The binder covered a mixed surface on an ABM domain-containing protein, where a helical stretch bearing nonpolar side chains and glutamines lay beside strands bearing aromatic and acidic residues. It was a 73-residue minibinder, and its third and fourth helices made most of the contact.

Target sequence: MSAAAADLRVVAVTITHGFHAVMTAQPGRGDELVALLLDAPSLPDEDCLVFLVSRSAGNPDVVSVAEGWSSEQAHAAFFAGDAAQTFVAKLQPLLDGESSYSDAVPVGGKPAFETSGK

Starting binder: MRIPARELLKYIKDKEEVVRAYKEAKTPAEAIKALIEILKKRAREEFGEGVVVKVTGSDIAQLQDYLFRLVRQ

In silico complex, binder last:
């Protein structure tokens, strides 16, 4: 297959860096936290390939995000930028207590969403 | 020696330095950058000039939480 022929195919998504956040909303404000997260500037970023927002089944005010990025550098550069930092400043007043953040190295599995059509 | 930036928060001895850097910053991103530079300085003072400070997205997230709690309390 040549590069010209490949332009008719869905390009494989390469995720090399993961990020996880667990946040607790102020009591009863889990819906607001979810709504804000689903409007995050990460979603339109071309390097953000997975952005799965989940609520704890046992406590709907506990919300987690699992992110997949094309690279560690792309994620760090985005998070250091004005759009991301402005968003986090809006997010912070909704939170109760400390959040948990971690980096991850994706090792395989089935993606949570189809971001490239299949 | 490599150390994550978030692990350096406990070595901040002059929180007023961080607050001044925040107030002087013109953008939220500039404030985070200023905190990272303070942490790099603290790392060199604690561990020597050879230390490498690693700054990932999770480090930046934790640093933003630190700034929020420090300057908005």

All structures and binding effects described here were predicted by computation, and none was measured. Each trial applied mutations to the best binder so far, called the incumbent.

## Trial 1: Positions 57 and 61

G57F+A61I enlarged two small residues in the binder's fourth helix. G57 had only grazed target F19, H75, A76, F79 and D103, while A61 had rested against target F19, F79 and Y101. The predicted verdict was a large loss.

The variant could not be placed on the target with confidence. Bulky side chains may have prevented the helix from approaching closely, although neither mutation could be blamed individually.

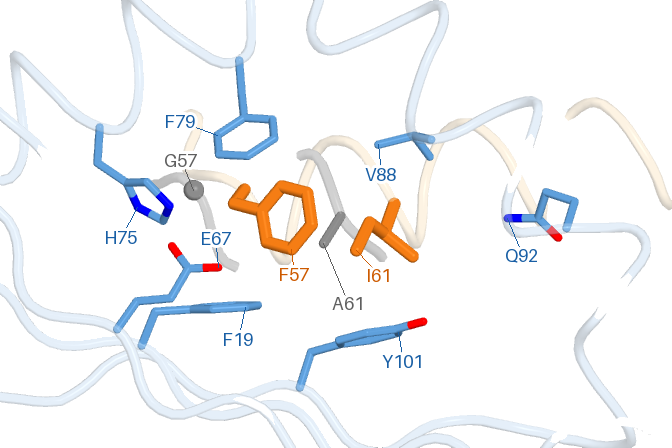
G57F+A61I is shown near target F19, F79 and Y101, with old side chains gray, new ones orange and target residues blue. Each close-up shows one of several predicted models, with close polar atoms joined by dashes; the text counts only contacts that most of the models share.

## Trial 2: Positions 29 and 60

A29Q+I60K introduced longer, polar side chains. In the binder's third helix, A29 had touched target G81 and D82; in the fourth, I60 had covered target A76, F79 and A80. After these mutations, the binder was expected to bind far more loosely.

No reliable model of the complex emerged. One plausible cause was the cost of stripping water from a charged lysine to set it against a nonpolar patch.

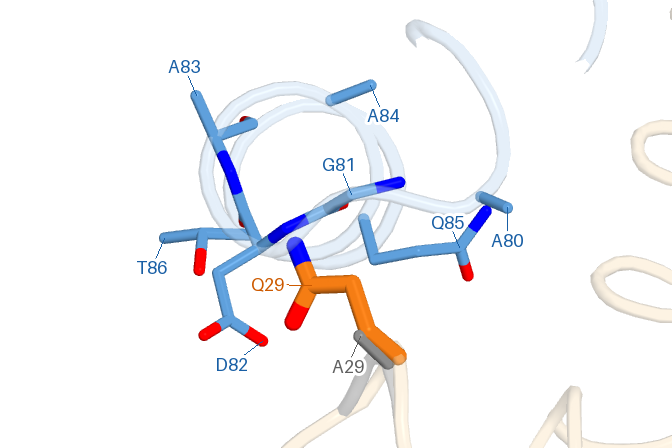
A29Q is shown near target G81, D82 and Q85, with the variant laid onto the earlier design's pose.

## Trial 3: Positions 28 and 32

P28H+I32L altered two third-helix residues that had both leaned on target Q85. Set against the incumbent, the variant was a stronger binder in the prediction, and it was carried forward.

Both new residues kept that contact, while H28 also reached target A89 and L32 reached target A80. Broader coverage of the target helix probably outweighed the contacts lost between binder A29 and target G81 and between binder A61 and target F79.

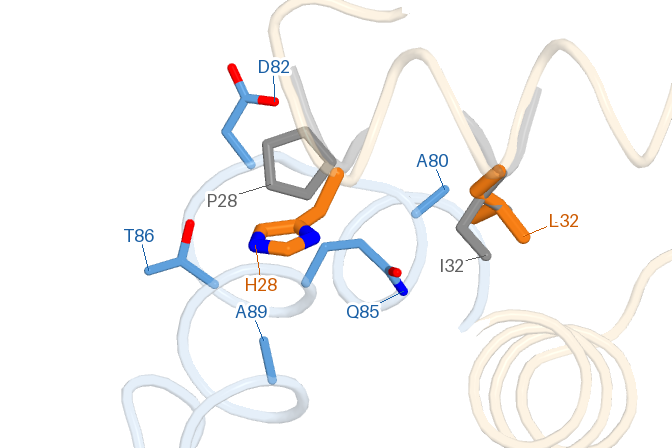
P28H+I32L is shown beside target A80, Q85 and A89.

## Trial 4: Positions 64 and 68

Q64S+F68Y changed the fourth helix, where Q64 had lain against target V88 and F68 against target Q92. With this pair, the binder's affinity was predicted to rise, and the variant became the incumbent.

S64 formed a hydrogen bond to target Q85, Y68 stayed against target Q92, and binder A61 regained target F79. A short hydroxyl side chain may have suited the gap between the helices, though its contribution could not be separated from the tyrosine's.

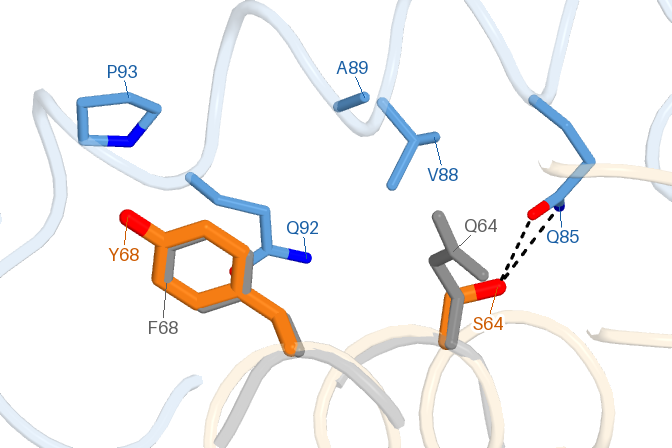
Q64S+F68Y is shown with target Q85, V88 and Q92.

## Trial 5: Positions 60 and 64

I60A+S64Y shortened the isoleucine covering target A76, F79 and A80 and put a ring in place of the serine bonded to target Q85. Computed binding worsened greatly.

A60 reached only target F79. Y64 met target V88 and A89 but lacked the hydrogen bond, and binder L32 and A61 lost target A80 and F19, respectively. Removing bulk at one point while adding it a turn away probably disturbed the seating of the helix.

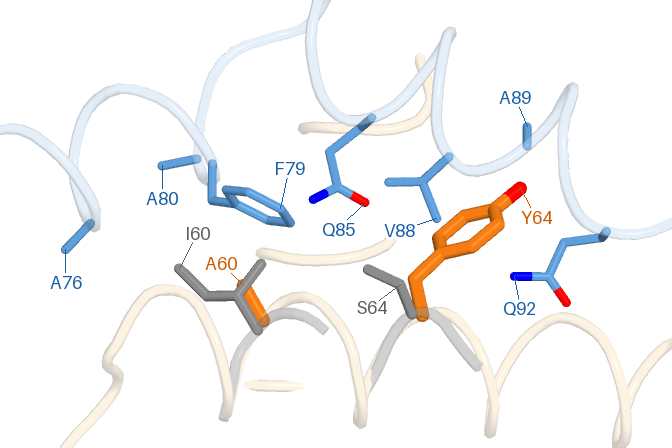
I60A+S64Y is shown with target A76, F79, A80, Q85 and V88.

## Trial 6: Positions 28 and 68

H28P+Y68F restored two starting residues. Binder H28 had touched target Q85 and A89, and Y68 had touched target Q92. Calculations indicated that the pair was roughly neutral toward complex formation, so the incumbent stayed.

P28 retained only target Q85, while F68 touched target Q92 and P93. Target Q92 also traded a hydrogen bond with binder D65 for one with the backbone of binder S64. Either the histidine and the tyrosine hydroxyl mattered little, or these changes offset one another.

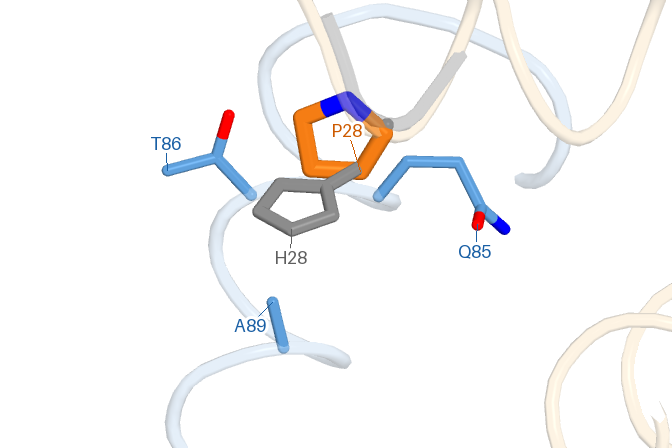
H28P is shown near target Q85, T86 and A89.

## Trial 7: Positions 61 and 69

A61M+R69Y lengthened the alanine facing target F19, F79 and Y101. It also replaced a fourth-helix arginine that had touched target E98 and hydrogen-bonded to the backbone of target G97. The predicted verdict was neutral, and neither mutation was kept.

M61 maintained the aromatic contacts and added target V88, whereas Y69 merely brushed target Q92. Position 61 apparently had room for a flexible side chain, although a gain there could have masked a loss at 69.

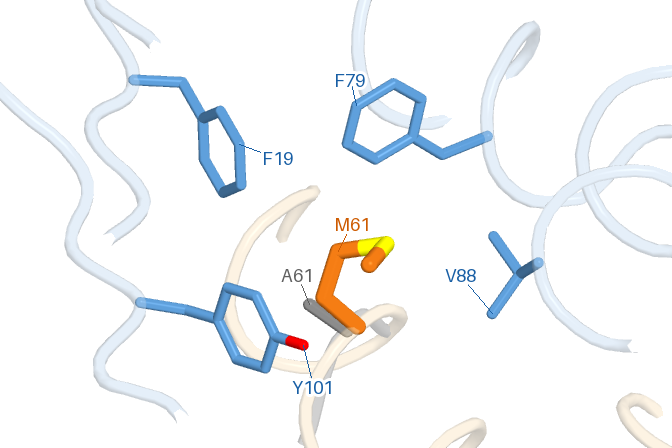
A61M is shown among target F19, F79, V88 and Y101.

## Trial 8: Positions 64 and 65

S64G+D65F removed neighboring polar groups from the fourth helix. S64 had bonded to target Q85, while D65 had hydrogen-bonded to target Q92 and Y101 and rested against the latter. After the change, the binder was predicted to hold much more loosely.

G64 made no lasting contact, and F65 lay against target Q92 and E98. Binder Y68 gained target V88 and A89, but the added packing seemingly could not replace the lost hydrogen bonds. Glycine may also have destabilized the helix.

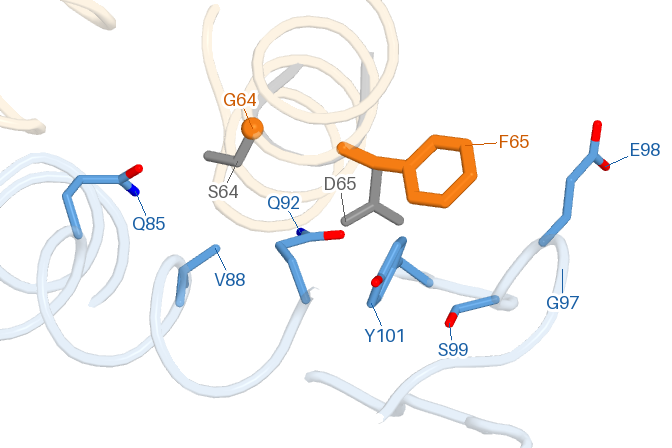
S64G+D65F is shown with target Q85, Q92, E98 and Y101.

## Trial 9: Positions 60 and 65

I60T+D65N put a smaller, polar residue over target A76, F79 and A80 and neutralized the aspartate bonded to target Q92 and Y101. Compared with the incumbent, this variant was modelled as a far weaker binder.

T60 touched only target F79, and N65 kept the bond to target Q92 but lost target Y101. Even fairly similar shapes did not preserve the contacts. Reduced nonpolar coverage, loss of the carboxylate as a hydrogen-bond acceptor, or both could have been responsible.

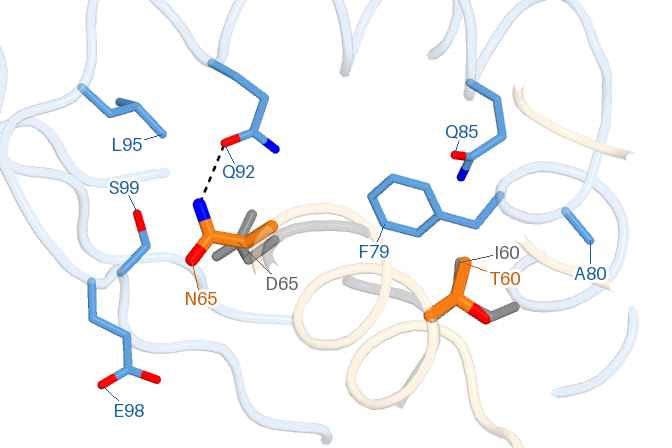
I60T+D65N is shown near target F79, A80 and Q92.

## Trial 10: Positions 32 and 61

L32V+A61E shortened the leucine touching target A80 and Q85 and placed an acid where alanine had faced target F19, F79 and Y101. For a binder carrying both, affinity was expected to fall steeply.

V32 lost target A80, while E61 retained all of alanine's aromatic neighbors. Contact need not be favorable, however: a carboxylate among these rings probably gave up hydration with little in return. The shorter valine may have added to the cost.

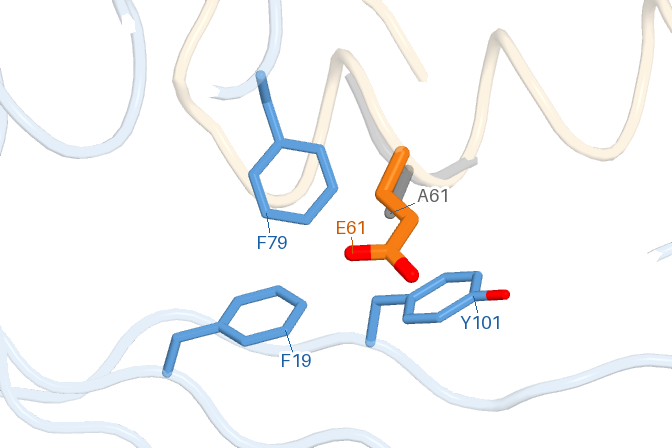
A61E is shown with target F19, F79 and Y101.

## Trial 11: Positions 61 and 69

A61G+R69K removed the methyl group facing the target's aromatic cluster and substituted lysine for the arginine contacting target G97 and E98. Computed binding was about steady, and the incumbent remained.

G61 only skimmed target F79 and Y101, and K69 scarcely reached the target loop. The backbone of binder G57 gained a hydrogen bond to target D103, which may have compensated for the thinner packing.

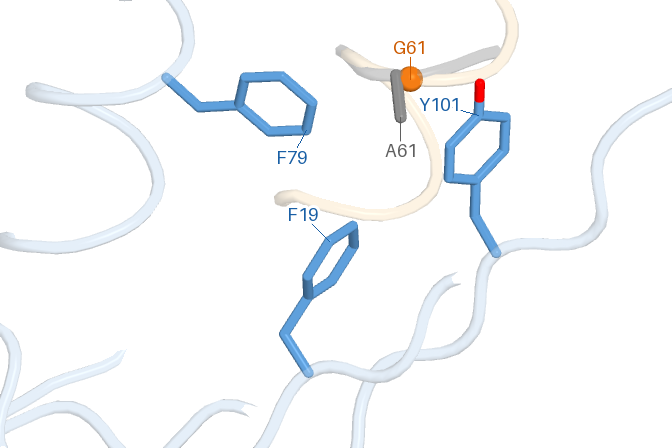
A61G is shown beside target F19, F79 and Y101.

## Trial 12: Positions 29 and 65

A29M+D65R enlarged the alanine now touching target D82 and Q85 and reversed the charge of the aspartate bonded to target Q92 and Y101. Calculations indicated that the pair strongly disfavored complex formation.

M29 touched target G81 and D82. R65 bonded to target Q92 and the backbone of target G97 and met target L95, but it lost target Y101. That loss was shared with the phenylalanine and asparagine variants, suggesting that the aspartate's link to the tyrosine mattered, though methionine may also have contributed.

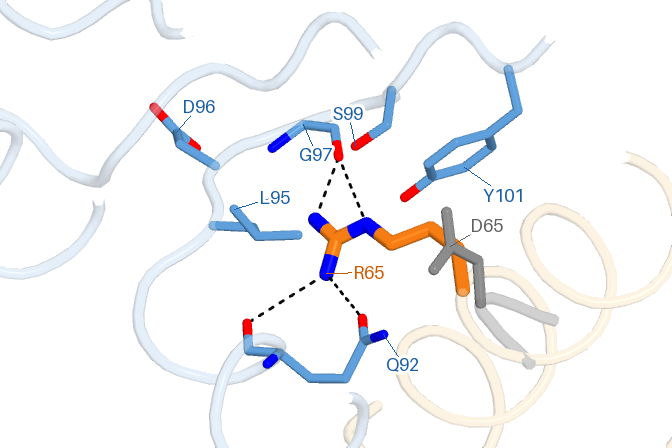
D65R is shown with target Q92, L95, G97 and Y101.

## Trial 13: Positions 28 and 29

H28F+A29S changed adjacent third-helix residues. H28 had contacted target Q85 and A89, and A29 had contacted target D82 and Q85. The predicted verdict was a loss.

F28 kept only target Q85. S29 preserved alanine's contacts, added target G81 and hydrogen-bonded to target D82. The contacts did not readily explain the decline, since proline at 28 had also given up target A89 in a neutral variant.

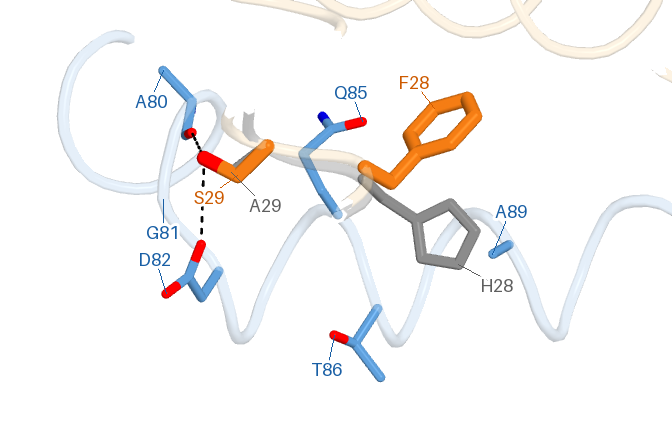
H28F+A29S is shown near target G81, D82, Q85 and A89.

## Trial 14: Positions 62 and 64

Q62L+S64L made the fourth helix more hydrophobic. Q62 had lain against target Y101, and S64 had bonded to target Q85. With both leucines in place, the binder was expected to bind far less tightly.

L62 still touched target Y101, while L64 met target Q85 and V88 without serine's hydrogen bond. Binder A29 exchanged its packing for a backbone bond to target Q85, and L32 lost target A80. As with tyrosine, a bulky replacement at 64 may have displaced the binder's third helix.

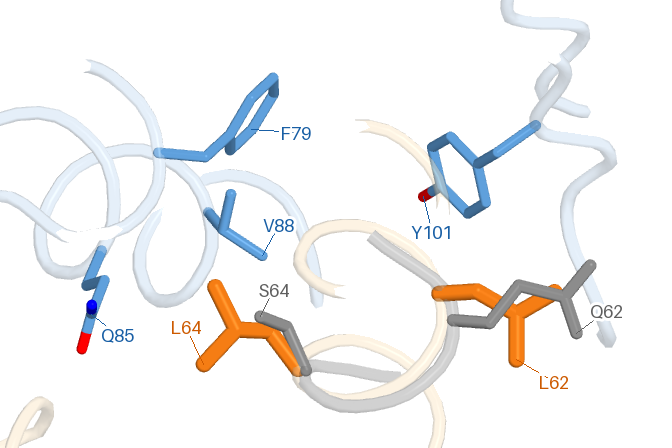
Q62L+S64L is shown with target Q85, V88 and Y101.

## Trial 15: Positions 28 and 58

H28P+S58Y replaced the histidine touching target Q85 and A89 and a serine near the start of the fourth helix. S58 had contacted target F19, Y101 and S102 and bonded to target D103 through both side chain and backbone. Against the incumbent, the variant was a stronger predicted binder, and it took over.

Y58 lay against target Y101 and D103 and kept the backbone bond, while P28 touched target Q85. Binder A61 lost target F19, and target Q92 again switched from binder D65 to the S64 backbone. Because H28P had appeared in a neutral pair, aromatic packing at 58 was the likelier cause, although it was never tested alone.

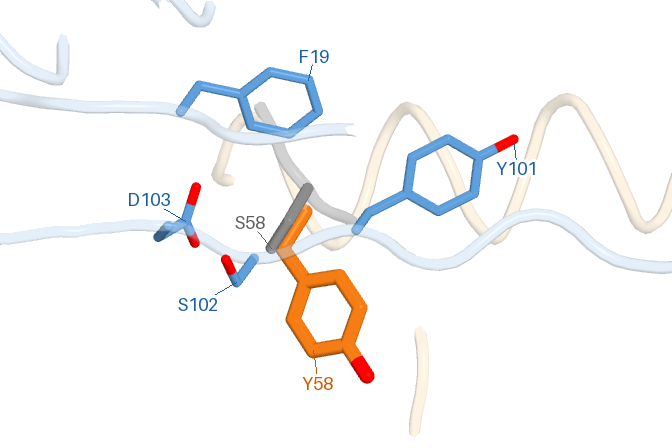
S58Y is shown with target F19, Y101, S102 and D103.

## Trial 16: Positions 58 and 69

Y58M+R69D replaced the tyrosine lying on target Y101 and D103 and reversed the charge of the arginine touching target E98. With these mutations, affinity was predicted to hold about steady, and neither was adopted.

M58 covered target Y101, S102 and D103 and preserved the backbone bond, so a large nonaromatic side chain apparently could serve here too. D69 had no persistent partner, which again suggested that position 69 contributed little.

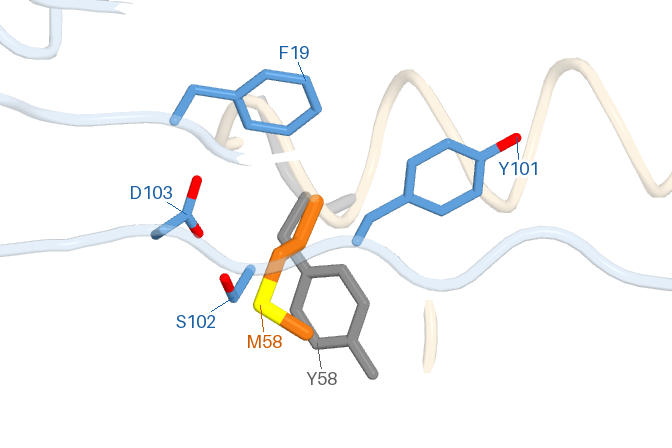
Y58M is shown beside target Y101, S102 and D103.

## Trial 17: Positions 61 and 68

A61L+Y68F enlarged the alanine touching target F79 and Y101 and removed the hydroxyl from the tyrosine against target Q92. Modelled binding worsened, and the incumbent stood.

L61 added target F19 and F68 added target P93, but target D103 lost its hydrogen bonds to binder T56 and the Y58 backbone. Branched leucine, less adaptable than methionine, may have pushed this end of the helix away from the target strand.

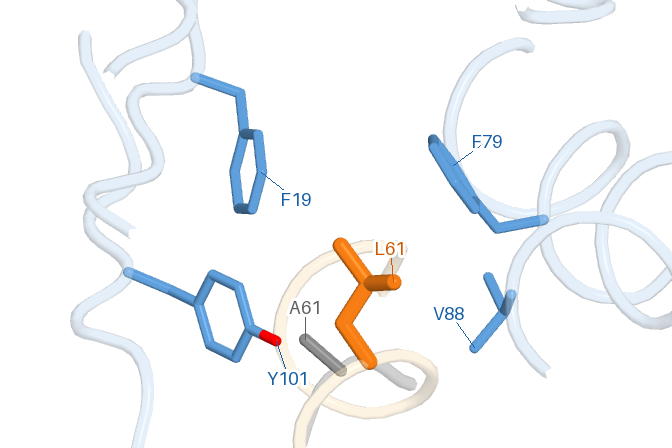
A61L is shown among target F19, F79, V88 and Y101.

## What the predictions favored

The best design came from trial 15 and differed from the start by I32L+S58Y+Q64S+F68Y. Its predicted binding was far better than that of the starting binder, and its interface was modelled with confidence.

Final binder: MRIPARELLKYIKDKEEVVRAYKEAKTPAEALKALIEILKKRAREEFGEGVVVKVTGYDIAQLSDYLYRLVRQ

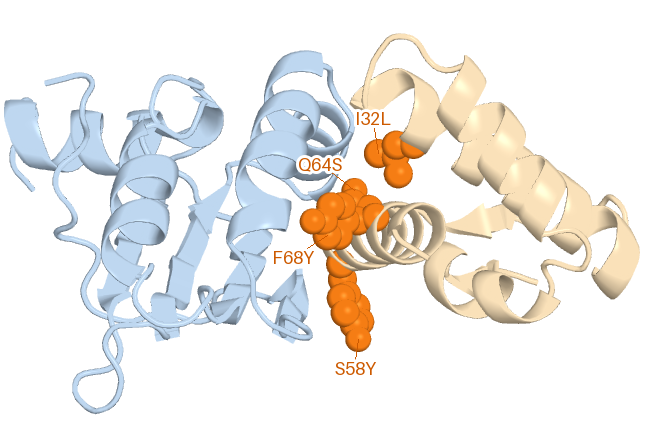
The whole final complex is shown with the target pale blue, the binder pale orange and side chains that differ from the start as orange spheres.

Because mutations came in pairs, the preferences of single positions remained inferences. At the center of the interface, the predictions favored a substantial nonpolar residue, isoleucine, at binder position 60 over target A76, F79 and A80. They also favored a small hydrogen-bonding serine at 64 beside target Q85 and an aspartate at 65 bonded to target Y101. Along the target strand, they favored tyrosine or methionine at 58, with hydrogen bonds to target D103 from that residue's backbone and from binder T56. Leucine at 32, alanine at 29 and an aromatic ring at 68 covered the target's helical stretch, while position 69 tolerated varied chemistry.

The changes to avoid, by these predictions, were bulk at binder position 57, a small or polar residue at 60, glycine or a large hydrophobic residue at 64, and loss of the aspartate at 65. Position 61 accepted glycine, alanine or flexible methionine, but every variant with a charged or branched side chain there was predicted to bind more weakly.